Reshaping a minibinder against a TonB-like protein

The starting design is a 92-residue minibinder that lies along an exposed strand of its target, a TonB-like protein from Stakelama. All structures here are computed, and every effect on binding is a model's estimate rather than a measurement.

Target sequence: MKTLFAMLAAMLGQQSGMLGLTLPIDWDSMTPLPYQRQPVVTAQMSRFVAKEMAFSKCPMPPQQNGRHIVALDIAVLLSDDGSVRATIPRAINCSAVEQYGAGLVSTFARNNLDPQTGDPSGWYRATVTFEWK

Starting binder: MKTFIDLYAKKKEGDISEQALKLIELLEKLGVKDYELFVIPRNKLGFSDSEIPPEVSGGFRILFSKMSPEEIQKVIEFLEKNGFKAKVRTVQ

Modelled complex:
């Protein structure tokens, strides 16, 4: 009995130990969070982000067509009953906006996910995009 | 009665998302299943500014829904042995 089976088990076991998410996080490969009703990022939410980024002196991406655009990826851990266990923002060097976006996604997901045809537990990606002039 | 903890990573090891995954892994090792975890900016953590190293920009809040104070204290002790500084907070 060689190490072949041990290598396969180690790969699967490591993902299980982190609820199926490994470091470094591969943000692009995560399953999108399956909203039942697609949430709307309102102008008021984007204005709040604009004010927080200015107050906290966060780094700003270059303008696109005269607009500021901040896209924030959120990793969402669902429990086996489909409830949100964690919302973890991708770092953008702006802690206040990271926390705000994570909180928005938790709110957007509450009672708003498509019923899953299996075990809903695991990691999902939700992206919140803020945009203002 | 609602009990939660505020915590931050004592040493900067990776970004906030990597620290969060380490934290979740530690909770899984303890068998803790009934929690909700939030990322909290530095200025909203329940620590004085002088308690938090200057390179730390934020931390975490963990809400527990089905755990006794004794079980939560064991969680805190484990997290503190594993690179976090933690404080218990209780809301009536």
């Amino acid at each position: 009995m060689k190490t072949l089976f041990a290598m396969l088990a180690a790969m699967l076991g490591q993902q299980s130990g982190m609820l199926g998410l490994t470091l470094p996080i591969d943000w692009d490969s995560m399953t999108p969070l399956p909203y039942q009703r697609q949430p709307v990022v309102t102008a008021q939410m984007s204005r709040f982000v604009a004010k927080e980024m200015a107050f906290s002196k966060c780094p700003m991406p270059p303008q696109q067509n005269g607009r500021h655009i901040v896209a924030l990826d959120i990793a969402v851990l669902l429990s086996d009953d489909g409830s949100v266990r964690a919302t973890i923002p991708r770092a953008i060097n702006c802690s206040a906006v990271e926390q705000y976006g994570a909180g928005l996604v938790s709110t957007f997901a509450r009672n708003n996910l498509d019923p899953q045809t299996g075990d809903p537990s695991g990691w999902y990606r939700a992206t919140v995009t803020f945009e203002w002039k | 009665m609602k009990t939660f903890i505020d915590l931050y990573a004592k040493k900067k090891e990776g970004d906030i998302s990597e620290q969060a995954l380490k934290l979740i892994e530690l909770l899984e090792k303890l068998g803790v299943k009934d929690y909700e975890l939030f990322v909290i900016p530095r200025n909203k953590l329940g620590f004085s500014d002088s308690e938090i190293p200057p390179e730390v920009s934020g931390g975490f809040r963990i809400l527990f829904s089905k755990m006794s104070p004794e079980e939560i204290q064991k969680v805190i002790e484990f997290l503190e042995k594993n690179g976090f500084k933690a404080k218990v907070r209780t809301v009536q």

The binder's second strand pairs with the target's, backbone to backbone, through binder Leu37 and target Arg85. Its first helix covers a hydrophobic patch that includes target Leu23, Ile88 and Trp123, while binder Pro41 and Ser57 reach the target helix bearing Ser95 and Gln99. Each variant alters the current lead, initially this design, and is compared with it.

Q: What does Ala20Leu/Ser57Arg do, in the binder's first helix and a loop?

A: Predicted binding is greatly reduced, and the model cannot place the binder reliably. Binder Ala20 originally rests against target Ile88, and the backbone of binder Ser57 hydrogen-bonds to target Ser95. Both replacements are larger, so crowding is plausible, but neither can be singled out.

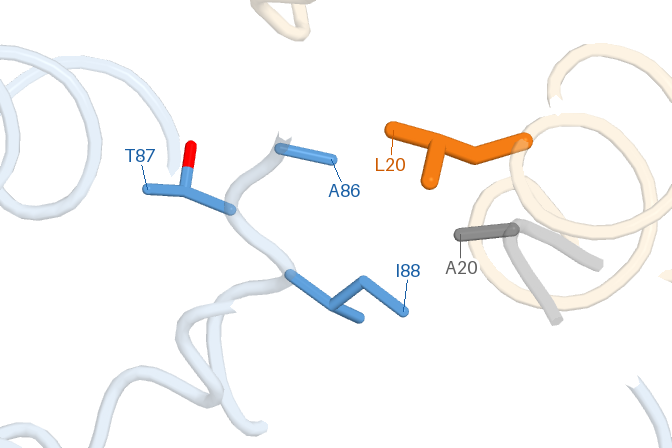
Ala20Leu near target Ala86, Thr87 and Ile88, with the old side chain in gray, the new one in orange and target residues in blue. Dashes in these pictures mark polar contacts in a single prediction; the text counts only contacts that most of the models share.

Q: How does Ser17Glu, early in the first helix, fare?

A: Predicted affinity is lower. Binder Ser17 touches target Trp27, whereas glutamate reaches target Ile25 and hydrogen-bonds to the backbone of target Ala91. A negative charge in these largely nonpolar surroundings may cost more than the bond returns.

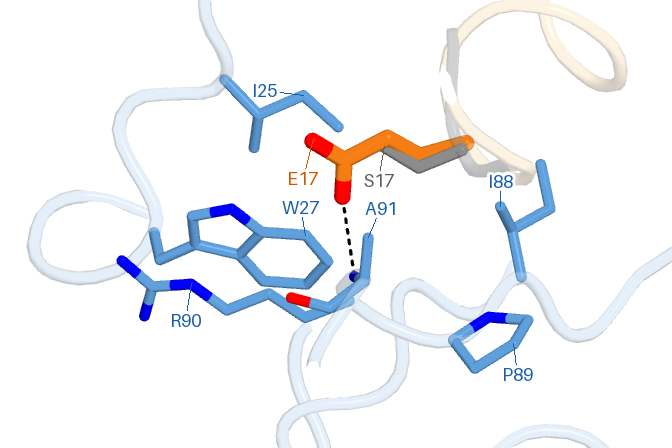
Ser17Glu with target Ile25, Trp27, Ile88 and Ala91.

Q: What about Glu18Tyr/Leu21Asn, on the same helix?

A: The variant falls far behind in the prediction, with no dependable bound arrangement. In the lead, binder Glu18 touches target Leu23, and binder Leu21 nestles among target Leu21, Leu23, Ile25 and Trp123. A small polar asparagine may cover that patch poorly, though the tyrosine could also be responsible.

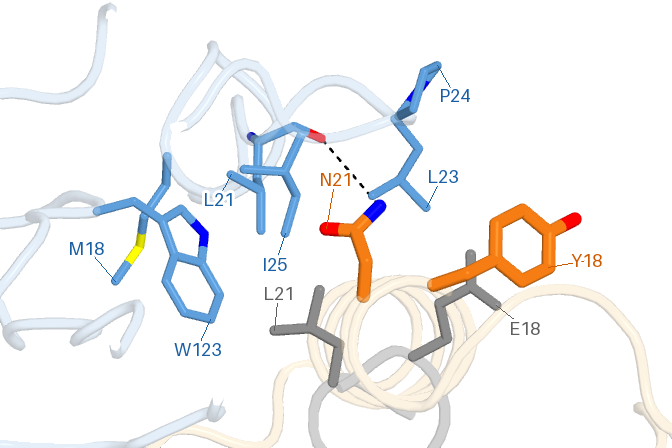
Leu21Asn and Glu18Tyr with target Leu21, Leu23, Ile25 and Trp123.

Q: And Ser17Gln?

A: Predicted binding is improved, making this the current lead. Binder Gln17 trades serine's contact with target Trp27 for target Ile25 and Ile88, and hydrogen-bonds to the backbone of target Pro89. Binder Glu28 also gains a salt bridge to target Arg85, and the strand pairing extends to target Thr87. Glutamine has glutamate's reach without its charge and can donate hydrogen bonds, which probably explains the difference.

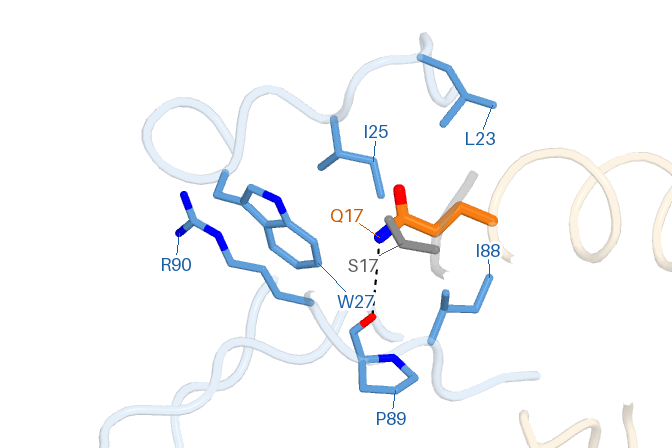
Ser17Gln with target Ile25, Trp27, Ile88 and Pro89.

Q: What follows from Glu18Pro/Leu37Trp, in the helix and the pairing strand?

A: This pair is expected to reduce affinity sharply. Binder Pro18 still touches target Leu23. Binder Trp37 keeps leucine's contacts with target Arg85 and Ala86, and bonds to the target's Thr87 backbone in place of the pairing there. The helix, however, loses contacts with target Trp123 and Leu77, along with its salt bridge. Either a helix-straining proline or a bulky tryptophan could have shifted it.

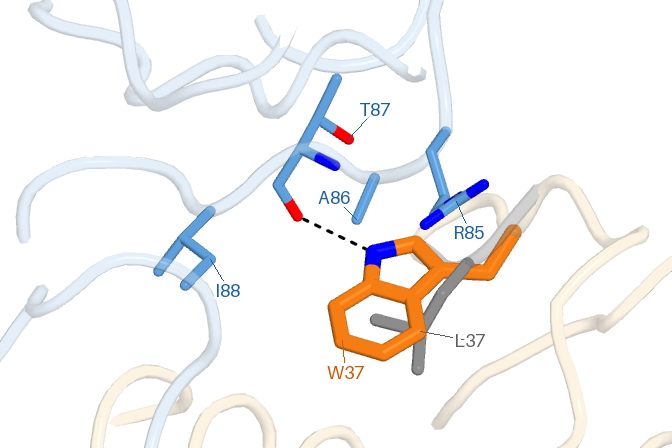
Leu37Trp beside the target strand from Arg85 to Ile88.

Q: Where does Glu28Tyr/Tyr35Gln leave the design?

A: It comes out behind in the prediction. Binder Tyr28 keeps glutamate's contact with target Met18 but cannot form its salt bridge to target Arg85. Binder Gln35 only grazes that arginine, where tyrosine lay against it. Both substitutions loosen the hold on the same residue, so either may contribute.

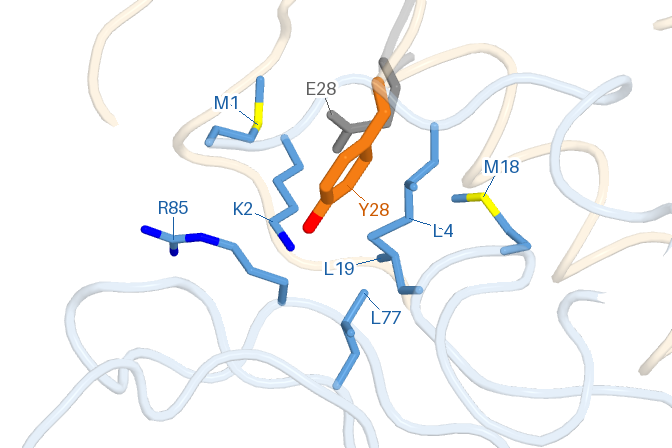
Glu28Tyr with target Met18, Leu77 and Arg85.

Q: What happens with Asp15Thr/Ile24Val, just before and within the first helix?

A: Predicted affinity is much higher, and this becomes the current lead. Binder Thr15 touches target Ala91, where aspartate had no stable partner. Binder Val24 keeps target Trp123 but gives up isoleucine's contacts with target Met18 and Leu77. Meanwhile binder Ile16 settles against target Pro89, Ser95 and Gln99, although some hydrogen bonds elsewhere disappear. Removing a charge, trimming a side chain or both may let the helix seat better.

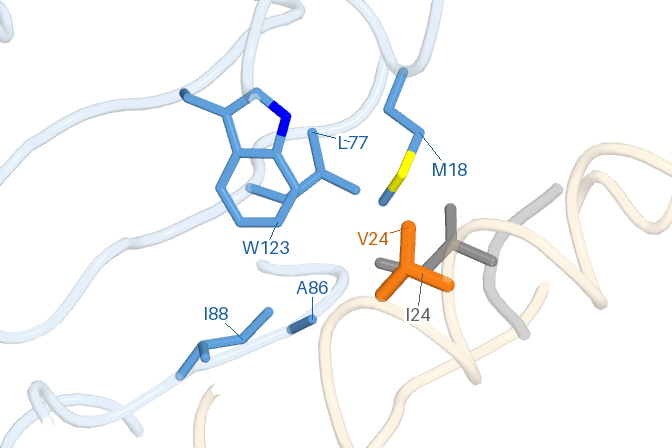
Ile24Val with target Met18, Leu77 and Trp123.

Q: What is the effect of Ile16Thr, at the start of that helix?

A: Predicted binding drops steeply. Binder Thr16 retains target Pro89 but loses Ser95 and Gln99, and the helix also loses contacts with target Leu23 and Trp123. Threonine is branched like isoleucine but smaller and polar, suggesting that this site needs a nonpolar surface.

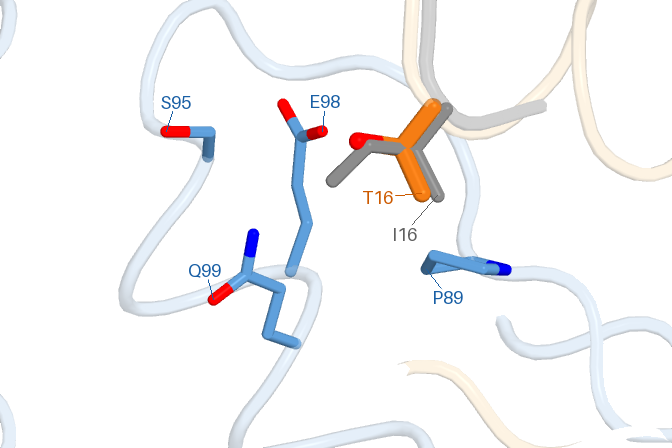
Ile16Thr with target Pro89, Ser95 and Gln99.

Q: How does the binder respond to Gln17Ala/Ser57Ala?

A: Its predicted affinity is much lower. In the lead, binder Gln17 lies against target Leu23, Ile25 and Ile88, with its hydrogen bond now going to the target's Ala91 backbone; alanine merely brushes the isoleucines. Binder Ala57 loses serine's bonds to target Ser95 and Gln99. Binder Thr15 and Ile16 shed contacts too, and the two substitutions cannot be separated.

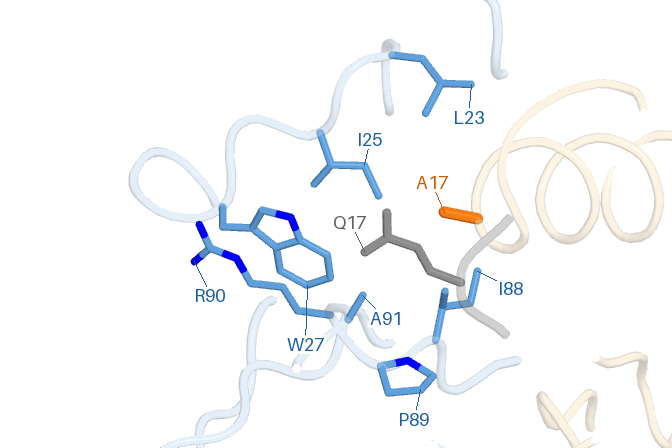
Gln17Ala with target Leu23, Ile25, Ile88 and Ala91.

Q: What does Leu37Gln/Arg89Ile bring, in the binder's second and fourth strands?

A: It is expected to enhance affinity and takes over as the current lead. Binder Gln37 preserves leucine's pairing with target Arg85 and contact with Ala86, and adds a hydrogen bond to the target's Thr87 backbone. Binder Phe38 gains contact with target Ser106. Binder position 89 makes no lasting contact before or after. The new bond may help, but Trp37 also bonded there in a variant that fell behind, and an indirect effect of Ile89 remains possible.

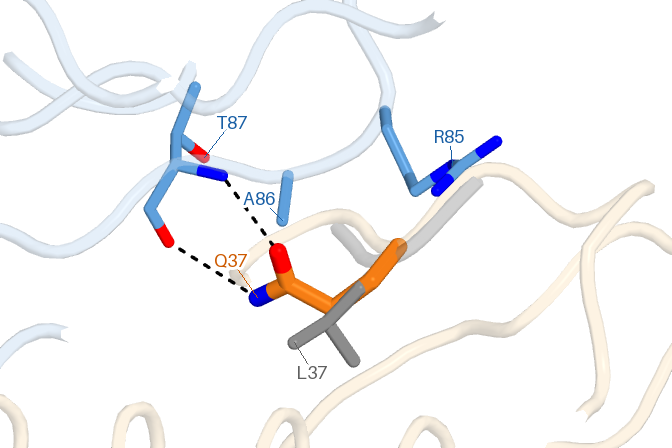
Leu37Gln with target Arg85, Ala86 and Thr87.

Q: What comes of Gln17Leu/Glu36Asp, in the helix and the pairing strand?

A: Predicted binding is severely reduced, and no trustworthy complex emerges. Leucine cannot reproduce the side-chain hydrogen bond from binder Gln17 to target Ala91. Aspartate keeps the charge of binder Glu36 but may be too short for its salt bridge to target Arg110. Either loss could matter.

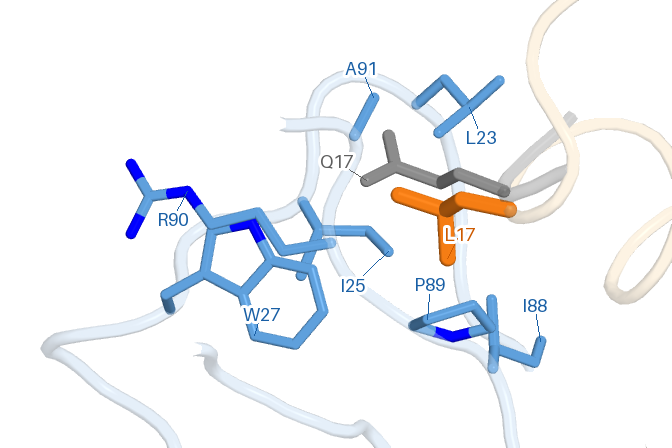
Gln17Leu, laid onto the earlier design's pose, with target Leu23, Ile25, Ile88 and Ala91.

Q: What happens when Glu18Lys reverses a charge on the helix?

A: Predicted binding is essentially unchanged, so the lead stays. Binder Lys18 touches target Leu23 just as glutamate does. The contact probably uses the hydrocarbon stem that both share, leaving the charged tip to the solvent.

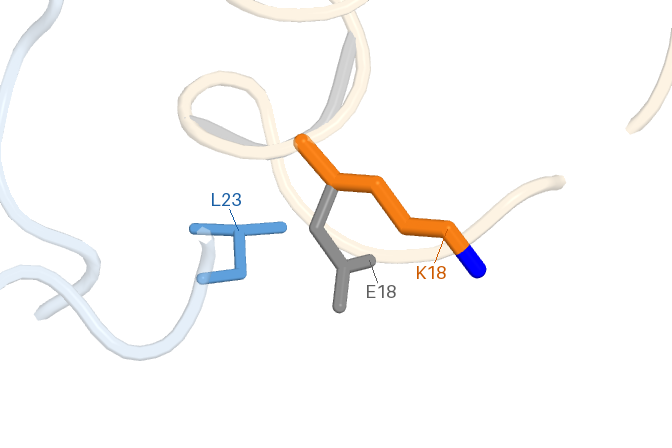
Glu18Lys beside target Leu23.

Q: How does an aromatic ring do in Ile16Tyr?

A: Predicted affinity is lower. Binder Tyr16 meets the same target residues, Pro89, Ser95 and Gln99, but binder Phe38 leaves target Ser106 and binder Ser57 loses its bond to target Gln99. The larger ring may nudge neighboring parts of the binder away.

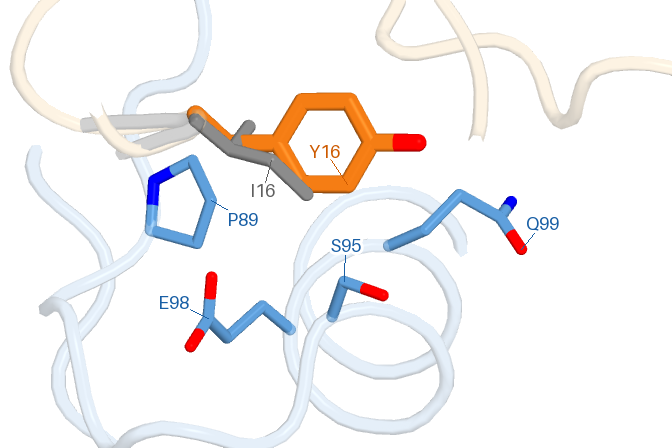
Ile16Tyr with target Pro89, Ser95 and Gln99.

Q: And Ile16Val?

A: It comes out about level in the prediction and is not carried forward. Binder Val16 keeps target Pro89 and Ser95, though neither it nor binder Ser57 holds target Gln99. Valine is close to threonine in size and shape, so threonine's setback likely reflects polarity. With the tyrosine result, this points to a compact, nonpolar side chain here.

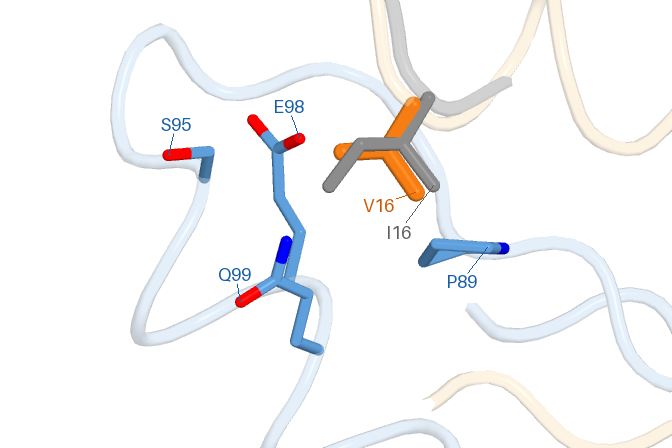
Ile16Val with target Pro89, Ser95 and Gln99.

Q: What does Ala20Leu/Leu21Trp do in the middle of the helix?

A: Predicted binding is reduced. Binder Leu20 still touches target Ile88. Binder Trp21 keeps the target's Leu21 to Leu23 stretch and adds target Met18 and Ile25, but leaves Ile88. Binder Gln17 loses contacts with target Leu23, Ile25 and Ala91, so bulk from either substitution may gain new contacts at the expense of more useful ones.

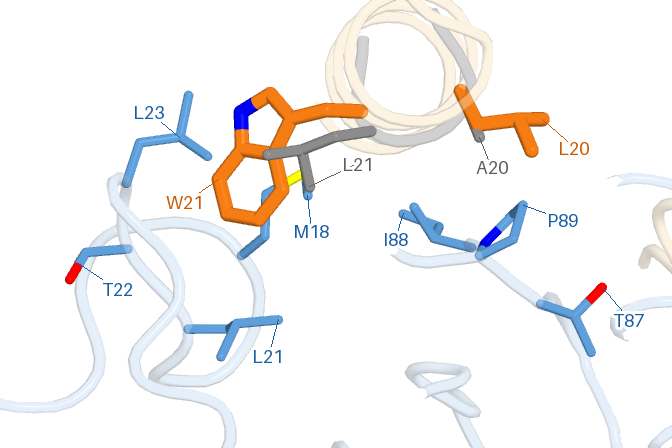
Leu21Trp and Ala20Leu with target Met18, Leu21, Leu23 and Ile88.

Q: What about Leu21His alone?

A: Predicted affinity is about the same, and the lead is retained. Binder His21 keeps leucine's contacts with target Leu21, Leu23 and Ile88, and hydrogen-bonds to the backbone of target Leu21. That bond may offset the contacts with target Leu23 that binder Gln17 and Glu18 lose. The position evidently need not be purely hydrophobic.

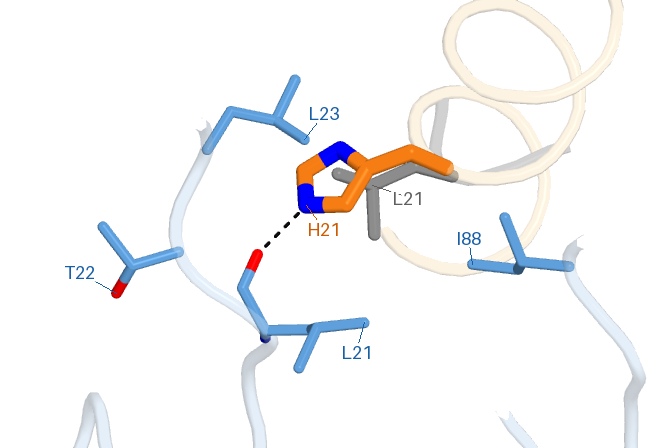
Leu21His with target Leu21, Thr22, Leu23 and Ile88.

Q: How does Gly58Gln, in a binder loop, turn out?

A: It is expected to reduce affinity greatly. Binder Gly58 only skims target Gln99, while glutamine presses against target Ser95. Despite new hydrogen bonds elsewhere, binder Thr15 loses target Ala91, and binder Ile16 loses target Pro89 and Ser95. The added side chain appears to displace the start of the helix, and losing glycine's flexibility may also matter.

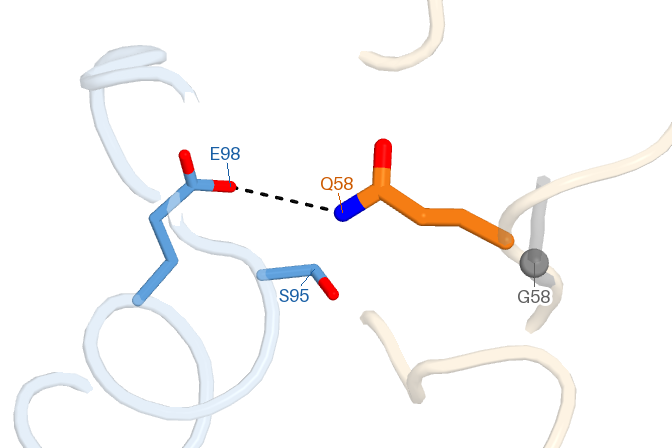
Gly58Gln, with the old binder laid onto the new pose, near target Ser95 and Glu98.

Q: And Ser57Lys, next door?

A: Predicted binding is little changed, so the serine stays. Binder Lys57 keeps the backbone hydrogen bond to target Gln99 and adds contact with target Ser95, while binder Phe38 loses target Ser106. A bond made by the backbone can survive a side-chain swap, which may explain the tolerance. It also cautions against blaming length or charge at position 57 for the Ala20Leu/Ser57Arg result.

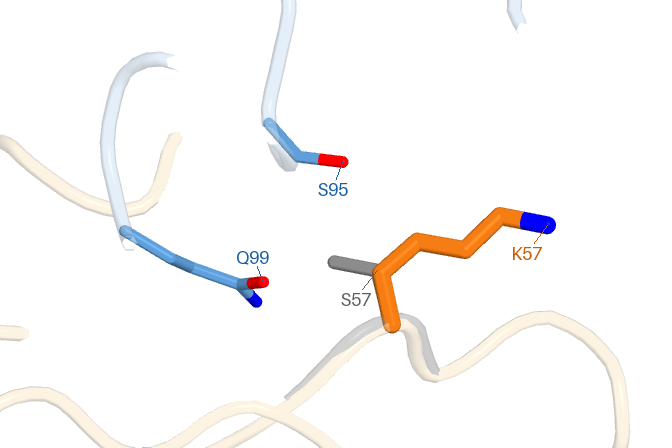
Ser57Lys with target Ser95 and Gln99.

Q: What does Pro41Tyr do, in the loop after the pairing strand?

A: It lands far behind in the prediction. Binder Pro41 has only a glancing contact with target Gln99; Tyr41 lies against target Ser95 and Ala96 and bonds to Gln99 through its backbone. Yet binder Thr15 and Ile16 lose the same contacts as with Gly58Gln. Again, bulk near target Ser95 seems to unseat the helix.

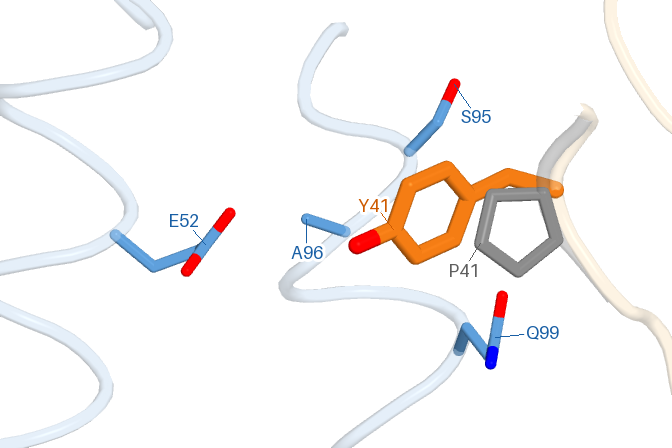
Pro41Tyr, with the old binder laid onto the new pose, near target Ser95, Ala96 and Gln99.

The best design overall carries Asp15Thr/Ser17Gln/Ile24Val/Leu37Gln/Arg89Ile. Its predicted binding is much improved over the start, and its interface is modelled with confidence.

Final binder: MKTFIDLYAKKKEGTIQEQALKLVELLEKLGVKDYEQFVIPRNKLGFSDSEIPPEVSGGFRILFSKMSPEEIQKVIEFLEKNGFKAKVITVQ

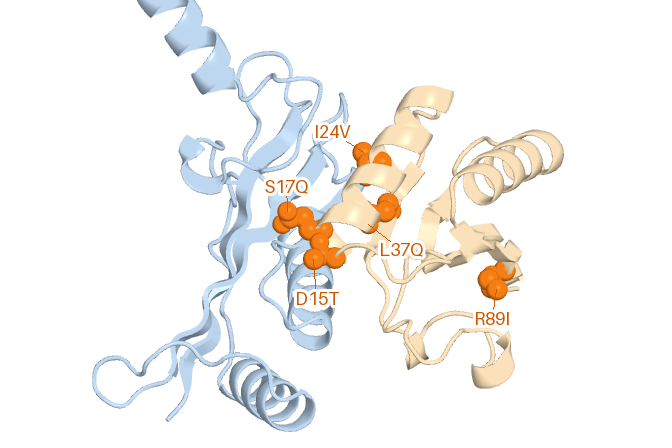
The final complex, with the target in pale blue, the binder in pale orange and the side chains that differ from the start as orange spheres.

Against this target, the predictions favor a helix seated closely on the hydrophobic patch, beside a strand paired at target Arg85. The clearest preferences are a compact nonpolar residue, isoleucine or valine, at binder position 16 against target Pro89 and Ser95, and glutamine at 17, whose neutral amide reaches the target backbone. Leucine or histidine serves at binder position 21, and either glutamate or lysine at 18.

Other preferences rest on paired substitutions and are less certain. On the binder, these are threonine at 15, alanine at 20 against target Ile88, valine at 24 against target Trp123, and glutamine at 37, which arrived with isoleucine at 89. They also include keeping binder Glu28 and Tyr35 around target Arg85, and binder Glu36 opposite target Arg110.

The predictions disfavor a small polar residue or a large ring at binder position 16, a negative charge at 17, and added bulk at 41 or 58, although 57 accepts lysine. Extra local contacts tend not to pay when they pull binder residues 15 to 17 away from the target.